# An antibody Fv on an AraC family regulator: which side chains suit the site?

## The starting design and how it sits

What is the target? It is an AraC family transcriptional regulator from Parablautia intestinalis, and the sequence shown may be only one domain of it. Proteins of this family typically bind DNA through helix-turn-helix motifs.

Target sequence: MNISSHLNQHISLADISSYVHFTPSYLSRYYKKQTGMNLKDYIMDCKIHRAIQMLKEGVPVSLIAEQLSFCSSSHFIHVFKEKTGQTPNAYISS

What is the binder? It is an antibody Fv, one heavy-chain and one light-chain variable domain, each numbered sequentially from its own first residue.

Starting design: VH: EVKLLESGGGLVKPGGSLKLSCTASGITASSYMMSWVRQIPEKRLEWVASILLSGSTNYPDSVAGRFTISRDNVRNILYLQMSSLRSEDTALYYCARGASLKYWGQGTLVTVSS VL: DIVMTQAAFSNPVTLGTSASISCRSTKSINPIDGYPYLYWYLQKPGQSPQLLIYQASGRASGVPNRFSSSGSGTDFTLRISRVEAEDVGVYYCAQDSVFPSTFGGGTKLEIK

Here is the predicted structure of the unmutated complex.
């Protein structure tokens, strides 16, 4: 399964479940058992790594939030700082 | 569910060294900014170290040059190496996850006394 | 360093009424990317701190809506409507807009 290639297409747990023919509940448990990590956390990690690439390419924060399926720019900025320790603008200015 | 568990606290003489550990479960510690915060009993909290997602580290002047934060991504452990310890470093030391410090451990007590 | 100042004790409150806790900074906590990084934490007796409010107004997941925060610049207020016995503890504000990140001294909420 190539989650990274689907990040720009608004991937959700339901989307992954449909692709691999497992229930969302089963998929979450299986992934955590195999990796020690919640699948939602893994997807979020992929989104933040993709967001970093998009920031370096000059993509506006509002468009990043939309393309990566964040609830809002505010939510994206919060998650970005929570994980990286920096706001998006601080990240690209440093 | 995220759980953080600190260990390695104890009694140490001034000028001594001590290494604290924070074992993380329910997350990959390298996926978040991680911090150490200390609390002097019945006094205010003080941030003492952070390690950013990039691996960059930050310290306040009170501990800069004496404390080093690091992590072992394979074992999912956050460390605080403390050197040249002083009596004012006596505190309960917490590890915490994320820039907002959303998740905290229970703390490990460090006592610096002659 | 930015000093965050809180009164050590709140006025005692009756269960079911509202409480307010003030936090003041020595410099303005200016927004970064549109948001001031002002936080509120509760430390219940014998427990580690828990996050209540992030970005000056965002409620952390699992925190009841009776907790709210307001303010800007140098003056911030945490408001607790319908205070419950479980709300007893010490409330800390903290800022992360200007390095180094700093905490207030804490305000103990007392019930009559």
């Amino acid at each position: 399964m190539n989650i990274s290639s689907h990040l720009n297409q608004h991937i959700s747990l339901a989307d992954i479940s449909s692709y691999v023919h497992f229930t969302p509940s089963y998929l979450s448990r299986y992934y955590k058992k195999q990796t020690g990590m919640n699948l939602k956390d893994y997807i979020m990690d992929c989104k933040i790594h993709r967001a970093i690439q998009m920031l370096k390419e000059g993509v506006p924060v509002s468009l990043i939030a939309e393309q990566l399926s964040f609830c809002s720019s505010s939510h994206f900025i919060h998650v970005f700082k929570e994980k990286t320790g920096q706001t998006p603008n601080a990240y690209i200015s440093s | 569910e995220v759980k953080l568990l600190e260990s390695g606290g104890g009694l140490v003489k001034p000028g001594g060294s001590l290494k604290l550990s924070c074992t993380a479960s329910g997350i990959t510690a390298s996926s978040y900014m991680m911090s150490w915060v200390r609390q002097i009993p019945e006094k205010r909290l003080e941030w003492v170290a952070s390690i950013l997602l990039s691996g960059s580290t930050n310290y306040p002047d009170s501990v800069a040059g004496r404390f080093t934060i690091s992590r072992d991504n394979v074992r999912n452990i956050l460390y605080l190496q403390m050197s040249s310890l002083r009596s004012e470093d006596t505190a309960l030391y917490y590890c915490a996850r994320g820039a907002s410090l959303k998740y905290w451990g229970q703390g490990t007590l460090v006592t610096v006394s002659s | 360093d930015i000093v965050m100042t809180q009164a050590a004790f709140s006025n005692p409150v009756t269960l079911g009424t509202s409480a307010s806790i003030s936090c003041r900074s020595t410099k303005s906590i200016n927004p970064i990317d549109g948001y001031p990084y002002l936080y509120w934490y509760l430390q219940k007796p014998g427990q580690s701190p828990q996050l209540l409010i992030y970005q000056a107004s965002g409620r952390a997941s699992g925190v009841p809506n009776r907790f709210s925060s307001s303010g800007s610049g140098t003056d911030f207020t945490l408001r607790i409507s319908r205070v419950e016995a479980e709300d007893v503890g010490v409330y800390y504000c903290a800022q992360d807009s200007v390095f180094p990140s700093t905490f207030g001294g804490g305000t103990k909420l007392e019930i009559k």

How does it sit? Heavy-chain Ser31, Tyr32, Met33, Leu53, Ala99 and Ser100 gather around the target's Lys81 to Thr84, with Ser31 also hydrogen-bonded to the target's Asp45. Light-chain Asp33, Tyr35, Tyr37 and Gln55 cover the target's Ser74, Ile77, His78, Thr87 and Asn89, and light-chain Asp96 forms a salt bridge with the target's Lys81. Every structure here, and every gain, loss or tie, is computed; none has been measured.

## Light-chain CDR-L1 and the heavy-chain loops

What happens with heavy-chain valine in place of Ser100, light-chain phenylalanine in place of Tyr37 and light-chain valine in place of Gln55?

This mutant is expected to be a weaker binder than the starting design, which remains the working design. Ser100 hydrogen-bonds to the target's Glu82 through both side chain and backbone, Tyr37 packs against Lys81 and Thr87, and Gln55 rests on His78. The mutant's own placement is not reliably modelled, so its new contacts are unknown. Valine cannot replace serine's side-chain hydrogen bond, which may contribute, but the three mutations cannot be separated.

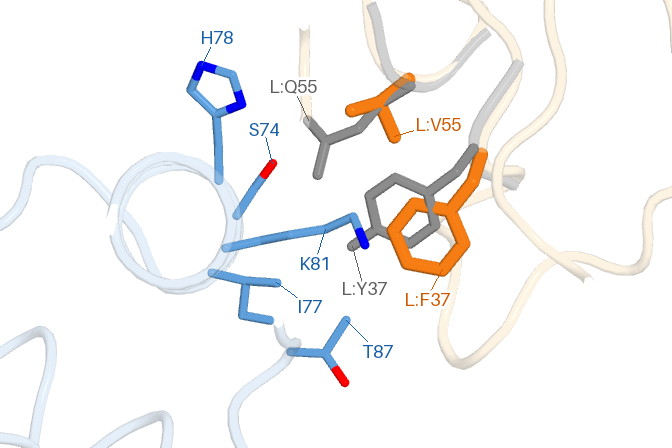
Light-chain phenylalanine in place of Tyr37 and valine in place of Gln55, laid onto the earlier design's pose, near target Ser74, Ile77, His78, Lys81 and Thr87; old side chains are gray, new ones orange and target residues blue. The close-ups each come from a single predicted structure, whose polar contacts are dashed; the text counts only contacts that most of the models share.

What do heavy-chain arginine in place of Leu52 and light-chain glutamate in place of Asp33 do?

Together they are predicted to be strongly beneficial, and both enter the working design. Leu52 packs on the target's Gly85 and Gln86; Arg52 keeps only Gln86. Asp33 hydrogen-bonds to Thr87 and to both the side chain and backbone of Asn89. Glu33 keeps Thr87 and the Asn89 backbone and adds the backbone of Ala90, probably because its side chain is longer. Light-chain Ile32 loses its packing on Thr87. How the benefit divides between the two mutations is unknown.

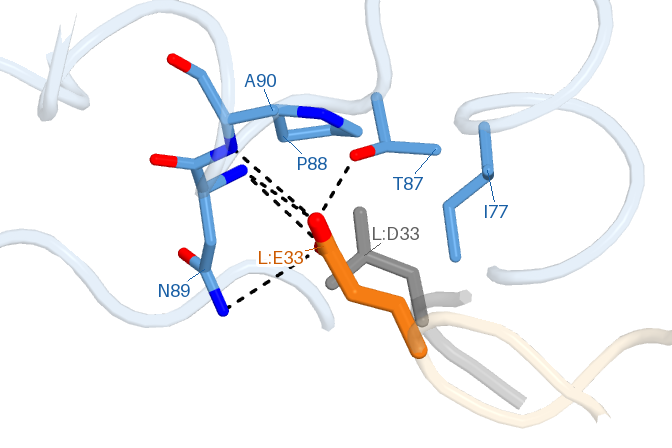
Light-chain glutamate in place of Asp33, near target Ile77, Thr87, Pro88, Asn89 and Ala90.

Can the heavy chain take tyrosine in place of Arg52 and histidine in place of Arg97?

This mutant is expected to be a much weaker binder, so both arginines stay. In the working design Arg52 packs on the target's Gln86, while Arg97 lies only loosely near Asp41 and Glu82. No dependable pose shows what the replacements do. Both mutations give up a full positive charge, which may matter most for Arg97, beside two acidic residues.

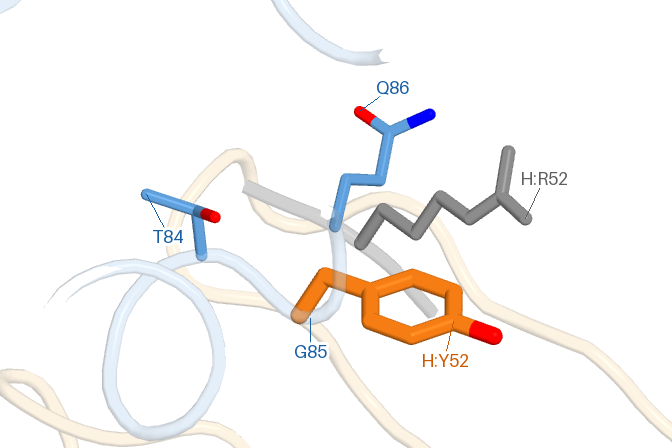
Heavy-chain tyrosine in place of Arg52, near target Thr84, Gly85 and Gln86.

What if the heavy chain carries aspartate in place of Gly26, phenylalanine in place of Met33 and histidine in place of Gly98?

The combination is predicted to be highly deleterious and is not kept. Gly26 skims the target's Gly36, Met37 and Asn38, and Gly98 lies close to Glu82. Met33 pairs backbone to backbone with Lys83 and packs on Gly85. The mutant's pose is too uncertain to read, but all three mutations add bulk close to the target, so crowding is a plausible cause.

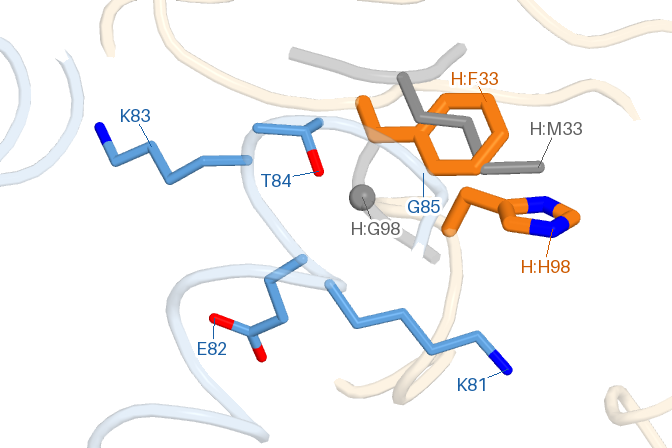
Heavy-chain phenylalanine in place of Met33 and histidine in place of Gly98, near target Lys81, Glu82, Lys83, Thr84 and Gly85.

## Tyrosines, serines and the heavy-chain CDR-H1 and CDR-H2 loops

How does the working design respond to heavy-chain phenylalanine in place of Tyr32 and light-chain leucine in place of Tyr37?

It is expected to become a weaker binder, and neither mutation is carried forward. Tyr32 both packs on and hydrogen-bonds to the target's Lys83; Phe32, lacking the hydroxyl, only packs. Tyr37 touches Lys81 and Thr87, whereas Leu37 touches Lys81 alone. Light-chain Gln55 gains hydrogen bonds to the backbones of Ser74 and His78, but these do not appear to compensate. The lost contacts fit the result without showing which mutation costs more.

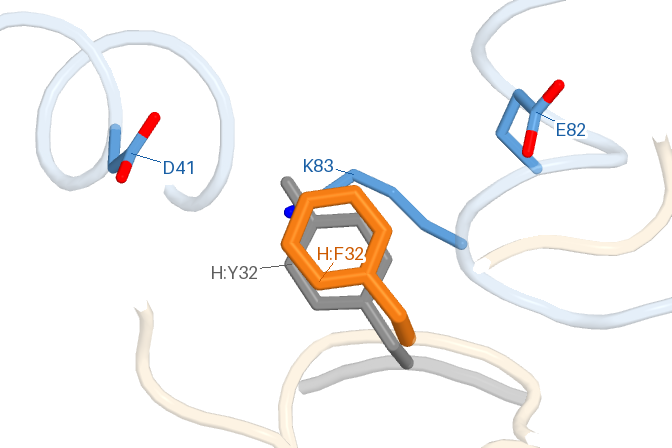
Heavy-chain phenylalanine in place of Tyr32, near target Asp41, Glu82 and Lys83.

And with heavy-chain aspartate in place of Ser31, heavy-chain alanine in place of Ser100 and light-chain phenylalanine in place of Tyr37?

A much weaker binder is predicted, and the working design stands. Ser31 hydrogen-bonds to the target's Asp45, Ser100 to Glu82, and Tyr37 packs on Lys81 and Thr87. The new contacts cannot be read with confidence. Aspartate at position 31 would bring a negative charge to the target's own aspartate, a likely source of repulsion, though the other two mutations may share the blame.

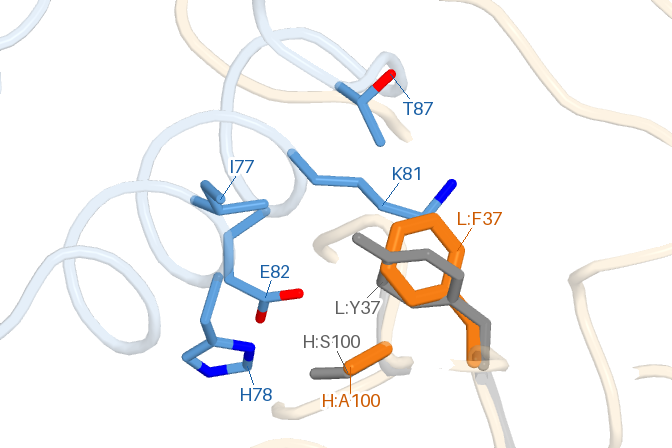
Light-chain phenylalanine in place of Tyr37 and heavy-chain alanine in place of Ser100, laid onto the earlier design's pose, near target Ile77, His78, Lys81, Glu82 and Thr87.

Is there room for heavy-chain tryptophan in place of Ser31, light-chain tryptophan in place of Tyr39 and light-chain asparagine in place of Gln55?

The mutant is predicted to be strongly deleterious and is set aside. Ser31 holds its hydrogen bond to the target's Asp45, Tyr39 sits at the margin near Lys81, and Gln55 hydrogen-bonds to Ser74 while packing on His78. No trustworthy pose replaces these contacts. Tryptophan is far larger than serine, so a poor fit at position 31 is a reasonable suspicion, not an isolated effect.

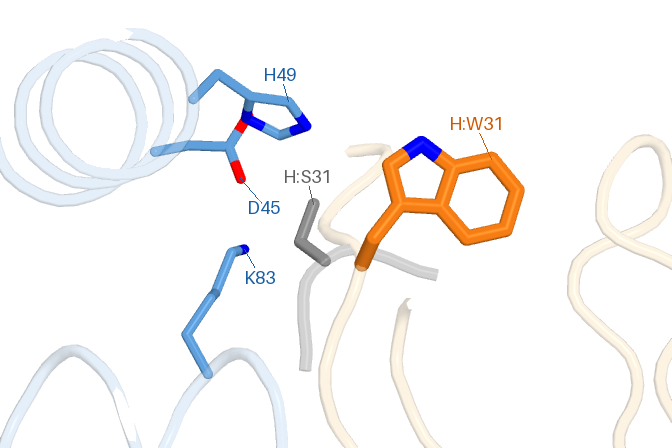
Heavy-chain tryptophan in place of Ser31, near target Asp45, His49 and Lys83.

What comes of heavy-chain leucine in place of Thr28, alanine in place of Met33 and tryptophan in place of Leu53?

This mutant is expected to be a stronger binder, and all three mutations join the working design. Thr28 has no steady contact, but Leu28 packs on the target's Met37. Ala33 gives up packing on Gly85, yet its backbone now pairs with Glu82 as well as Lys83. Leu53 packs on Lys83 and Thr84; Trp53 keeps both, along with the backbone pairing to Thr84, and adds Ile48 and His49, plausibly because its aromatic surface is larger. Elsewhere, Tyr32 gains a hydrogen bond to Asp41 and Arg97 a salt bridge to Glu82. The gain belongs to the set.

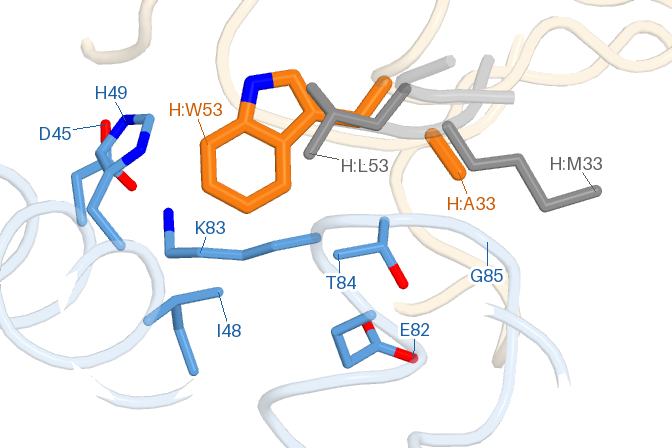
Heavy-chain tryptophan in place of Leu53 and alanine in place of Met33, near target Asp45, Ile48, His49, Glu82, Lys83, Thr84 and Gly85.

## Light-chain CDR-L1 against the target helix

Can the light chain carry phenylalanine in place of Tyr35 and arginine in place of Tyr37?

The pair is predicted to be highly deleterious, so both tyrosines remain. The side chain of Tyr35 hydrogen-bonds to the backbone of the target's Ser74 and packs on Ser74 and Ile77; Tyr37 packs on Lys81 and Thr87. The mutant's pose is unreliable. Arginine at position 37 would set a positive charge beside Lys81, which probably disfavors it.

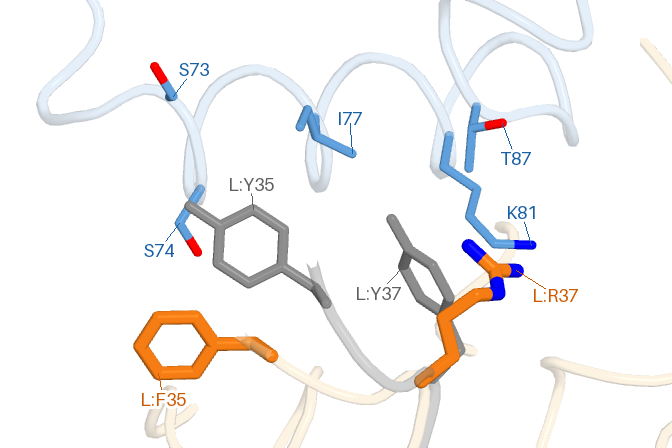
Light-chain phenylalanine in place of Tyr35 and arginine in place of Tyr37, laid onto the earlier design's pose, near target Ser73, Ser74, Ile77, Lys81 and Thr87.

What about light-chain methionine in place of Glu33 with phenylalanine in place of Tyr37?

A much weaker binder is expected, and neither mutation is kept. Glu33 hydrogen-bonds to Thr87 and to the backbones of Asn89 and Ala90. Met33 packs on Ile77 and Asn89 but makes none of those bonds, as its nonpolar side chain would suggest. Phe37 keeps the tyrosine's packing on Lys81 and Thr87 and adds Ile77, so the contacts point toward position 33, without proving it. Gln55 also loses its hydrogen bond to Ser74.

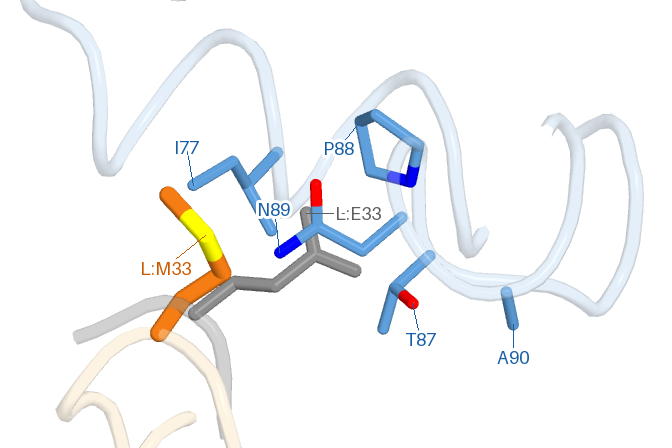
Light-chain methionine in place of Glu33, near target Ile77, Thr87, Pro88, Asn89 and Ala90.

How do heavy-chain aspartate in place of Arg52 and light-chain histidine in place of Tyr35 fare?

They are predicted to be strongly deleterious together, leaving the working design as it was. Arg52 packs on the target's Gln86, and Asp52 hydrogen-bonds to it instead. His35 still packs on Ser74 and Ile77, but bonds to the side chain of Ser74, not its backbone. Glu33 loses the Ala90 backbone and Gln55 loses Ser74. These modest changes do not fully explain so large a predicted drop.

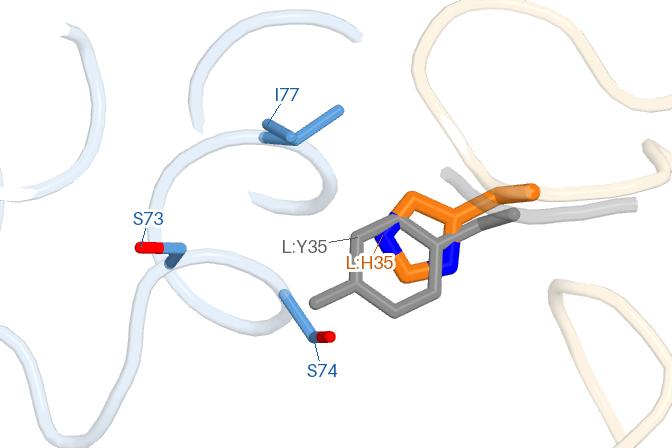
Light-chain histidine in place of Tyr35, near target Ser73, Ser74 and Ile77.

What follows from heavy-chain alanine in place of Ser31, heavy-chain arginine in place of Ser100 and light-chain threonine in place of Tyr37?

The mutant is expected to bind far more weakly and is not adopted. Ser31 hydrogen-bonds to the target's Asp45 through its side chain and to Lys83 through its backbone; Ser100 uses both to reach Glu82; Tyr37 packs on Lys81 and Thr87. What replaces these contacts is not reliably modelled. Arginine's charge should suit Glu82, so its size may be the difficulty at position 100, but the triple change leaves this open.

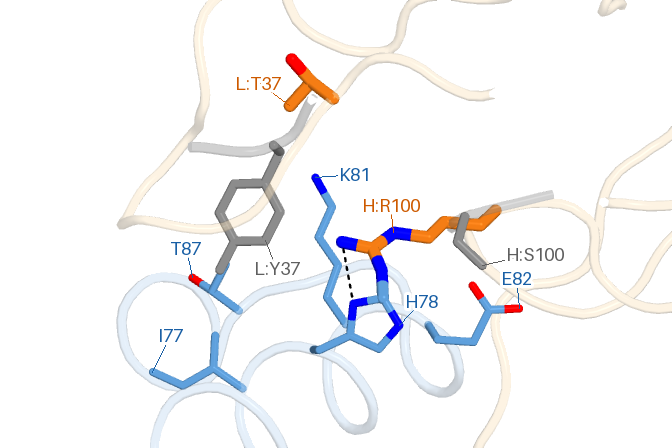
Heavy-chain arginine in place of Ser100 and light-chain threonine in place of Tyr37, near target Ile77, His78, Lys81, Glu82 and Thr87.

## Heavy-chain aromatics, CDR-H1 and CDR-H3

Does it matter which aromatics sit here, with heavy-chain tryptophan in place of Tyr32 and phenylalanine in place of Trp53?

This mutant is predicted to be deleterious, and the original pair stays. Tyr32 hydrogen-bonds to the target's Asp41 and Lys83; Trp32 packs on Glu82 and Lys83 without either bond, consistent with losing the tyrosine hydroxyl. Phe53 still packs on His49, Lys83 and Thr84 and reaches Ile52, but loses Ile48 and the backbone pairing with Thr84. Arg97 also drops its salt bridge to Glu82.

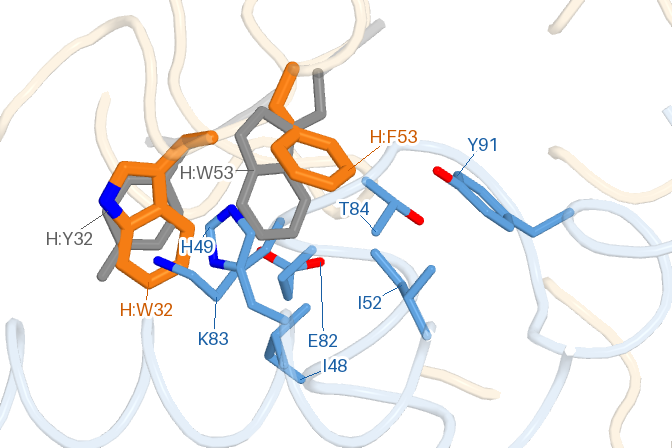
Heavy-chain phenylalanine in place of Trp53 and tryptophan in place of Tyr32, near target Ile48, His49, Ile52, Glu82, Lys83, Thr84 and Tyr91.

What do charges do here, with heavy-chain aspartate in place of Ser31 and arginine in place of Ala99?

They are predicted to make a much weaker binder, and neither is retained. Ser31 contacts the target's Asp45 and Lys83, while Ala99 packs on Lys81 and hydrogen-bonds to Glu82 through its backbone. The mutant has no dependable pose. Each mutation would place a charge near a target residue of the same sign, so repulsion is a likely factor.

And heavy-chain phenylalanine in place of Leu28 with glycine in place of Ser31?

The two are expected to be highly deleterious, and the working design keeps leucine and serine. Leu28 packs on the target's Met37; Phe28 finds no steady contact. Gly31, with no side chain to offer, loses the hydrogen bond to Asp45 and merely approaches Lys83. Trp53 and Ala99 gain some contacts, but Tyr32 loses Asp41, Ala33 its backbone pairing with Glu82, and Arg97 its salt bridge.

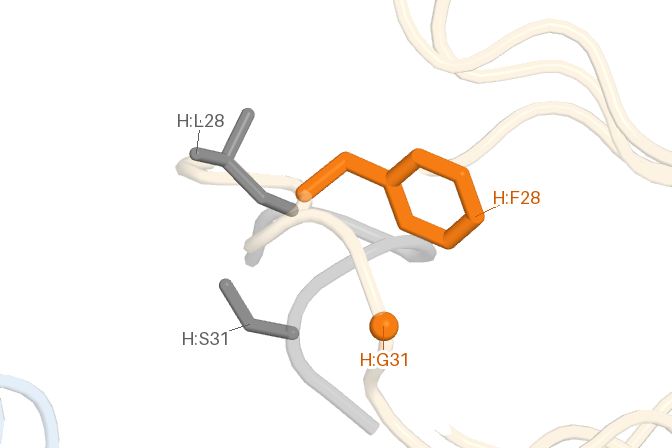
Heavy-chain phenylalanine in place of Leu28 and glycine in place of Ser31, with the old binder laid onto the new pose; no target residue is close enough to be drawn.

What is the effect of heavy-chain serine in place of Lys102 and light-chain phenylalanine in place of Tyr37?

The mutant is expected to be a stronger binder, and both mutations enter the working design. Lys102 only grazes the target's Glu82, whereas Ser102 hydrogen-bonds to it. Phe37 keeps Lys81 and Thr87 and adds Ile77, a sensible match between nonpolar side chains. Gln55 gains a bond to the backbone of His78, while Arg97 loses its salt bridge and Glu33 the Ala90 backbone. The two contributions remain unseparated.

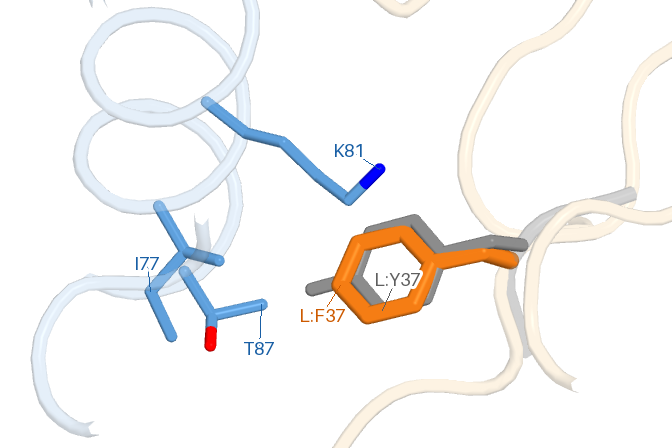
Light-chain phenylalanine in place of Tyr37, near target Ile77, Lys81 and Thr87.

## The edges of the interface and CDR-L1

Do heavy-chain threonine in place of Ser56 and light-chain isoleucine in place of Pro36 change anything?

They are predicted to be neutral, and the working design is left unchanged. None of the four side chains, old or new, makes a steady contact with the target, which fits the result. The one recorded difference is indirect: Glu33 regains its hydrogen bond to the backbone of Ala90.

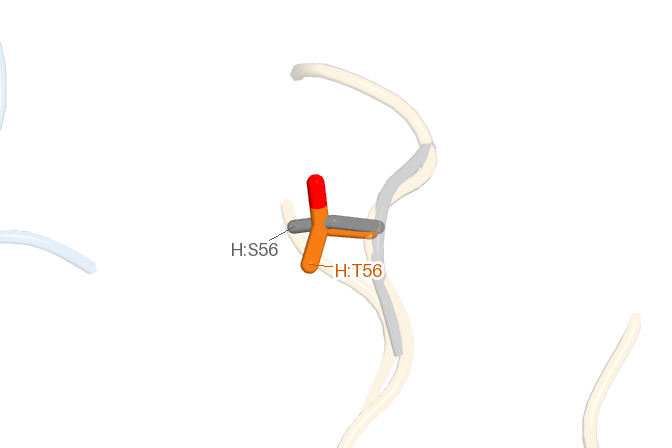
Heavy-chain threonine in place of Ser56; no target residue is close enough to be drawn.

What of light-chain threonine in place of Ile32, isoleucine in place of Tyr35 and aspartate in place of Ser101?

This mutant, too, is predicted to be about equal to the working design, and it is not carried forward. Position 32 stays at the margin near Thr87, and position 101 makes no steady contact either way. Ile35 still packs on Ser74 and Ile77 but loses the hydrogen bond to the Ser74 backbone. Glu33 gains a bond to Asn89 as Gln55 loses two, to Ser74 and to the His78 backbone. The nonpolar packing may be enough to hold position 35.

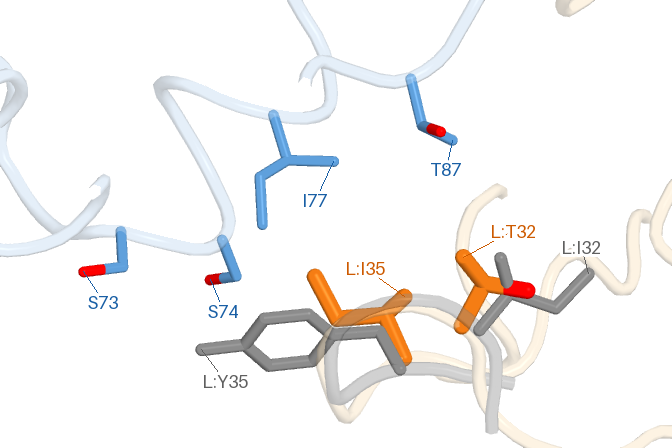
Light-chain isoleucine in place of Tyr35 and threonine in place of Ile32, near target Ser73, Ser74, Ile77 and Thr87.

## The final design

Which design comes out best? It is the working design with Ser102 and Phe37, predicted to be a far stronger binder than the start. Relative to that start, its heavy chain carries Leu28, Ala33, Arg52, Trp53 and Ser102, and its light chain Glu33 and Phe37.

Final design: VH: EVKLLESGGGLVKPGGSLKLSCTASGILASSYAMSWVRQIPEKRLEWVASIRWSGSTNYPDSVAGRFTISRDNVRNILYLQMSSLRSEDTALYYCARGASLSYWGQGTLVTVSS VL: DIVMTQAAFSNPVTLGTSASISCRSTKSINPIEGYPFLYWYLQKPGQSPQLLIYQASGRASGVPNRFSSSGSGTDFTLRISRVEAEDVGVYYCAQDSVFPSTFGGGTKLEIK

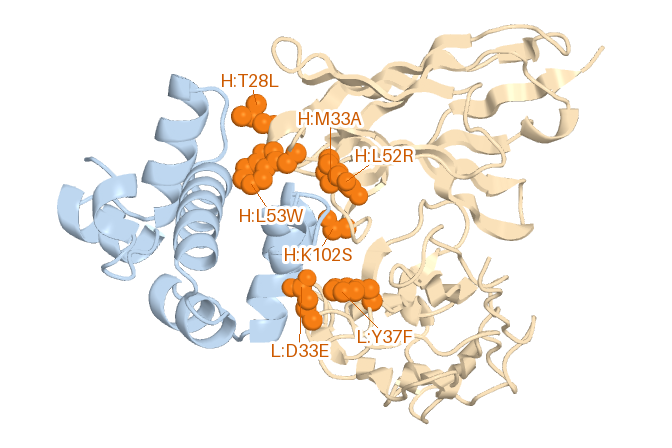
The whole final complex, with the target in pale blue, the binder in pale orange and the side chains that differ from the start as orange spheres.

## What this target wants from a binder

Where does the heavy chain do its work? Mostly around the target's Glu82, Lys83 and Thr84. The predictions favor a broad aromatic at position 53, where tryptophan arrives with a gain and phenylalanine with a loss, and tyrosine at 32, where both phenylalanine and tryptophan accompany losses. Small residues suit 31, 33, 99 and 100. Serine at 31 looks especially hard to replace: aspartate, tryptophan, alanine and glycine all appear in much weaker mutants, though always in company. Leucine at 28, arginine at 52 and serine at 102 belong to improved combinations.

What does the light chain need? At position 33, an acidic side chain long enough to hydrogen-bond around Thr87 and Asn89; glutamate is favored over aspartate and methionine, within the combinations tried. Position 37 favors an aromatic that packs on Lys81 and Thr87. Phenylalanine appears in losing mutants as well as a winning one, so its companions matter, but the hydroxyl seems dispensable. Position 35 wants packing on Ser74 and Ile77, with its hydrogen bond perhaps optional. Gln55 is worth keeping, since valine and asparagine occur only in weaker mutants. Asp96, never varied, keeps its salt bridge to Lys81.

What should be avoided? The predictions caution against negative charge near Asp45, added positive charge near Lys81, and bulk at the small heavy-chain positions. Because every mutant combines mutations, these are leanings to test one at a time.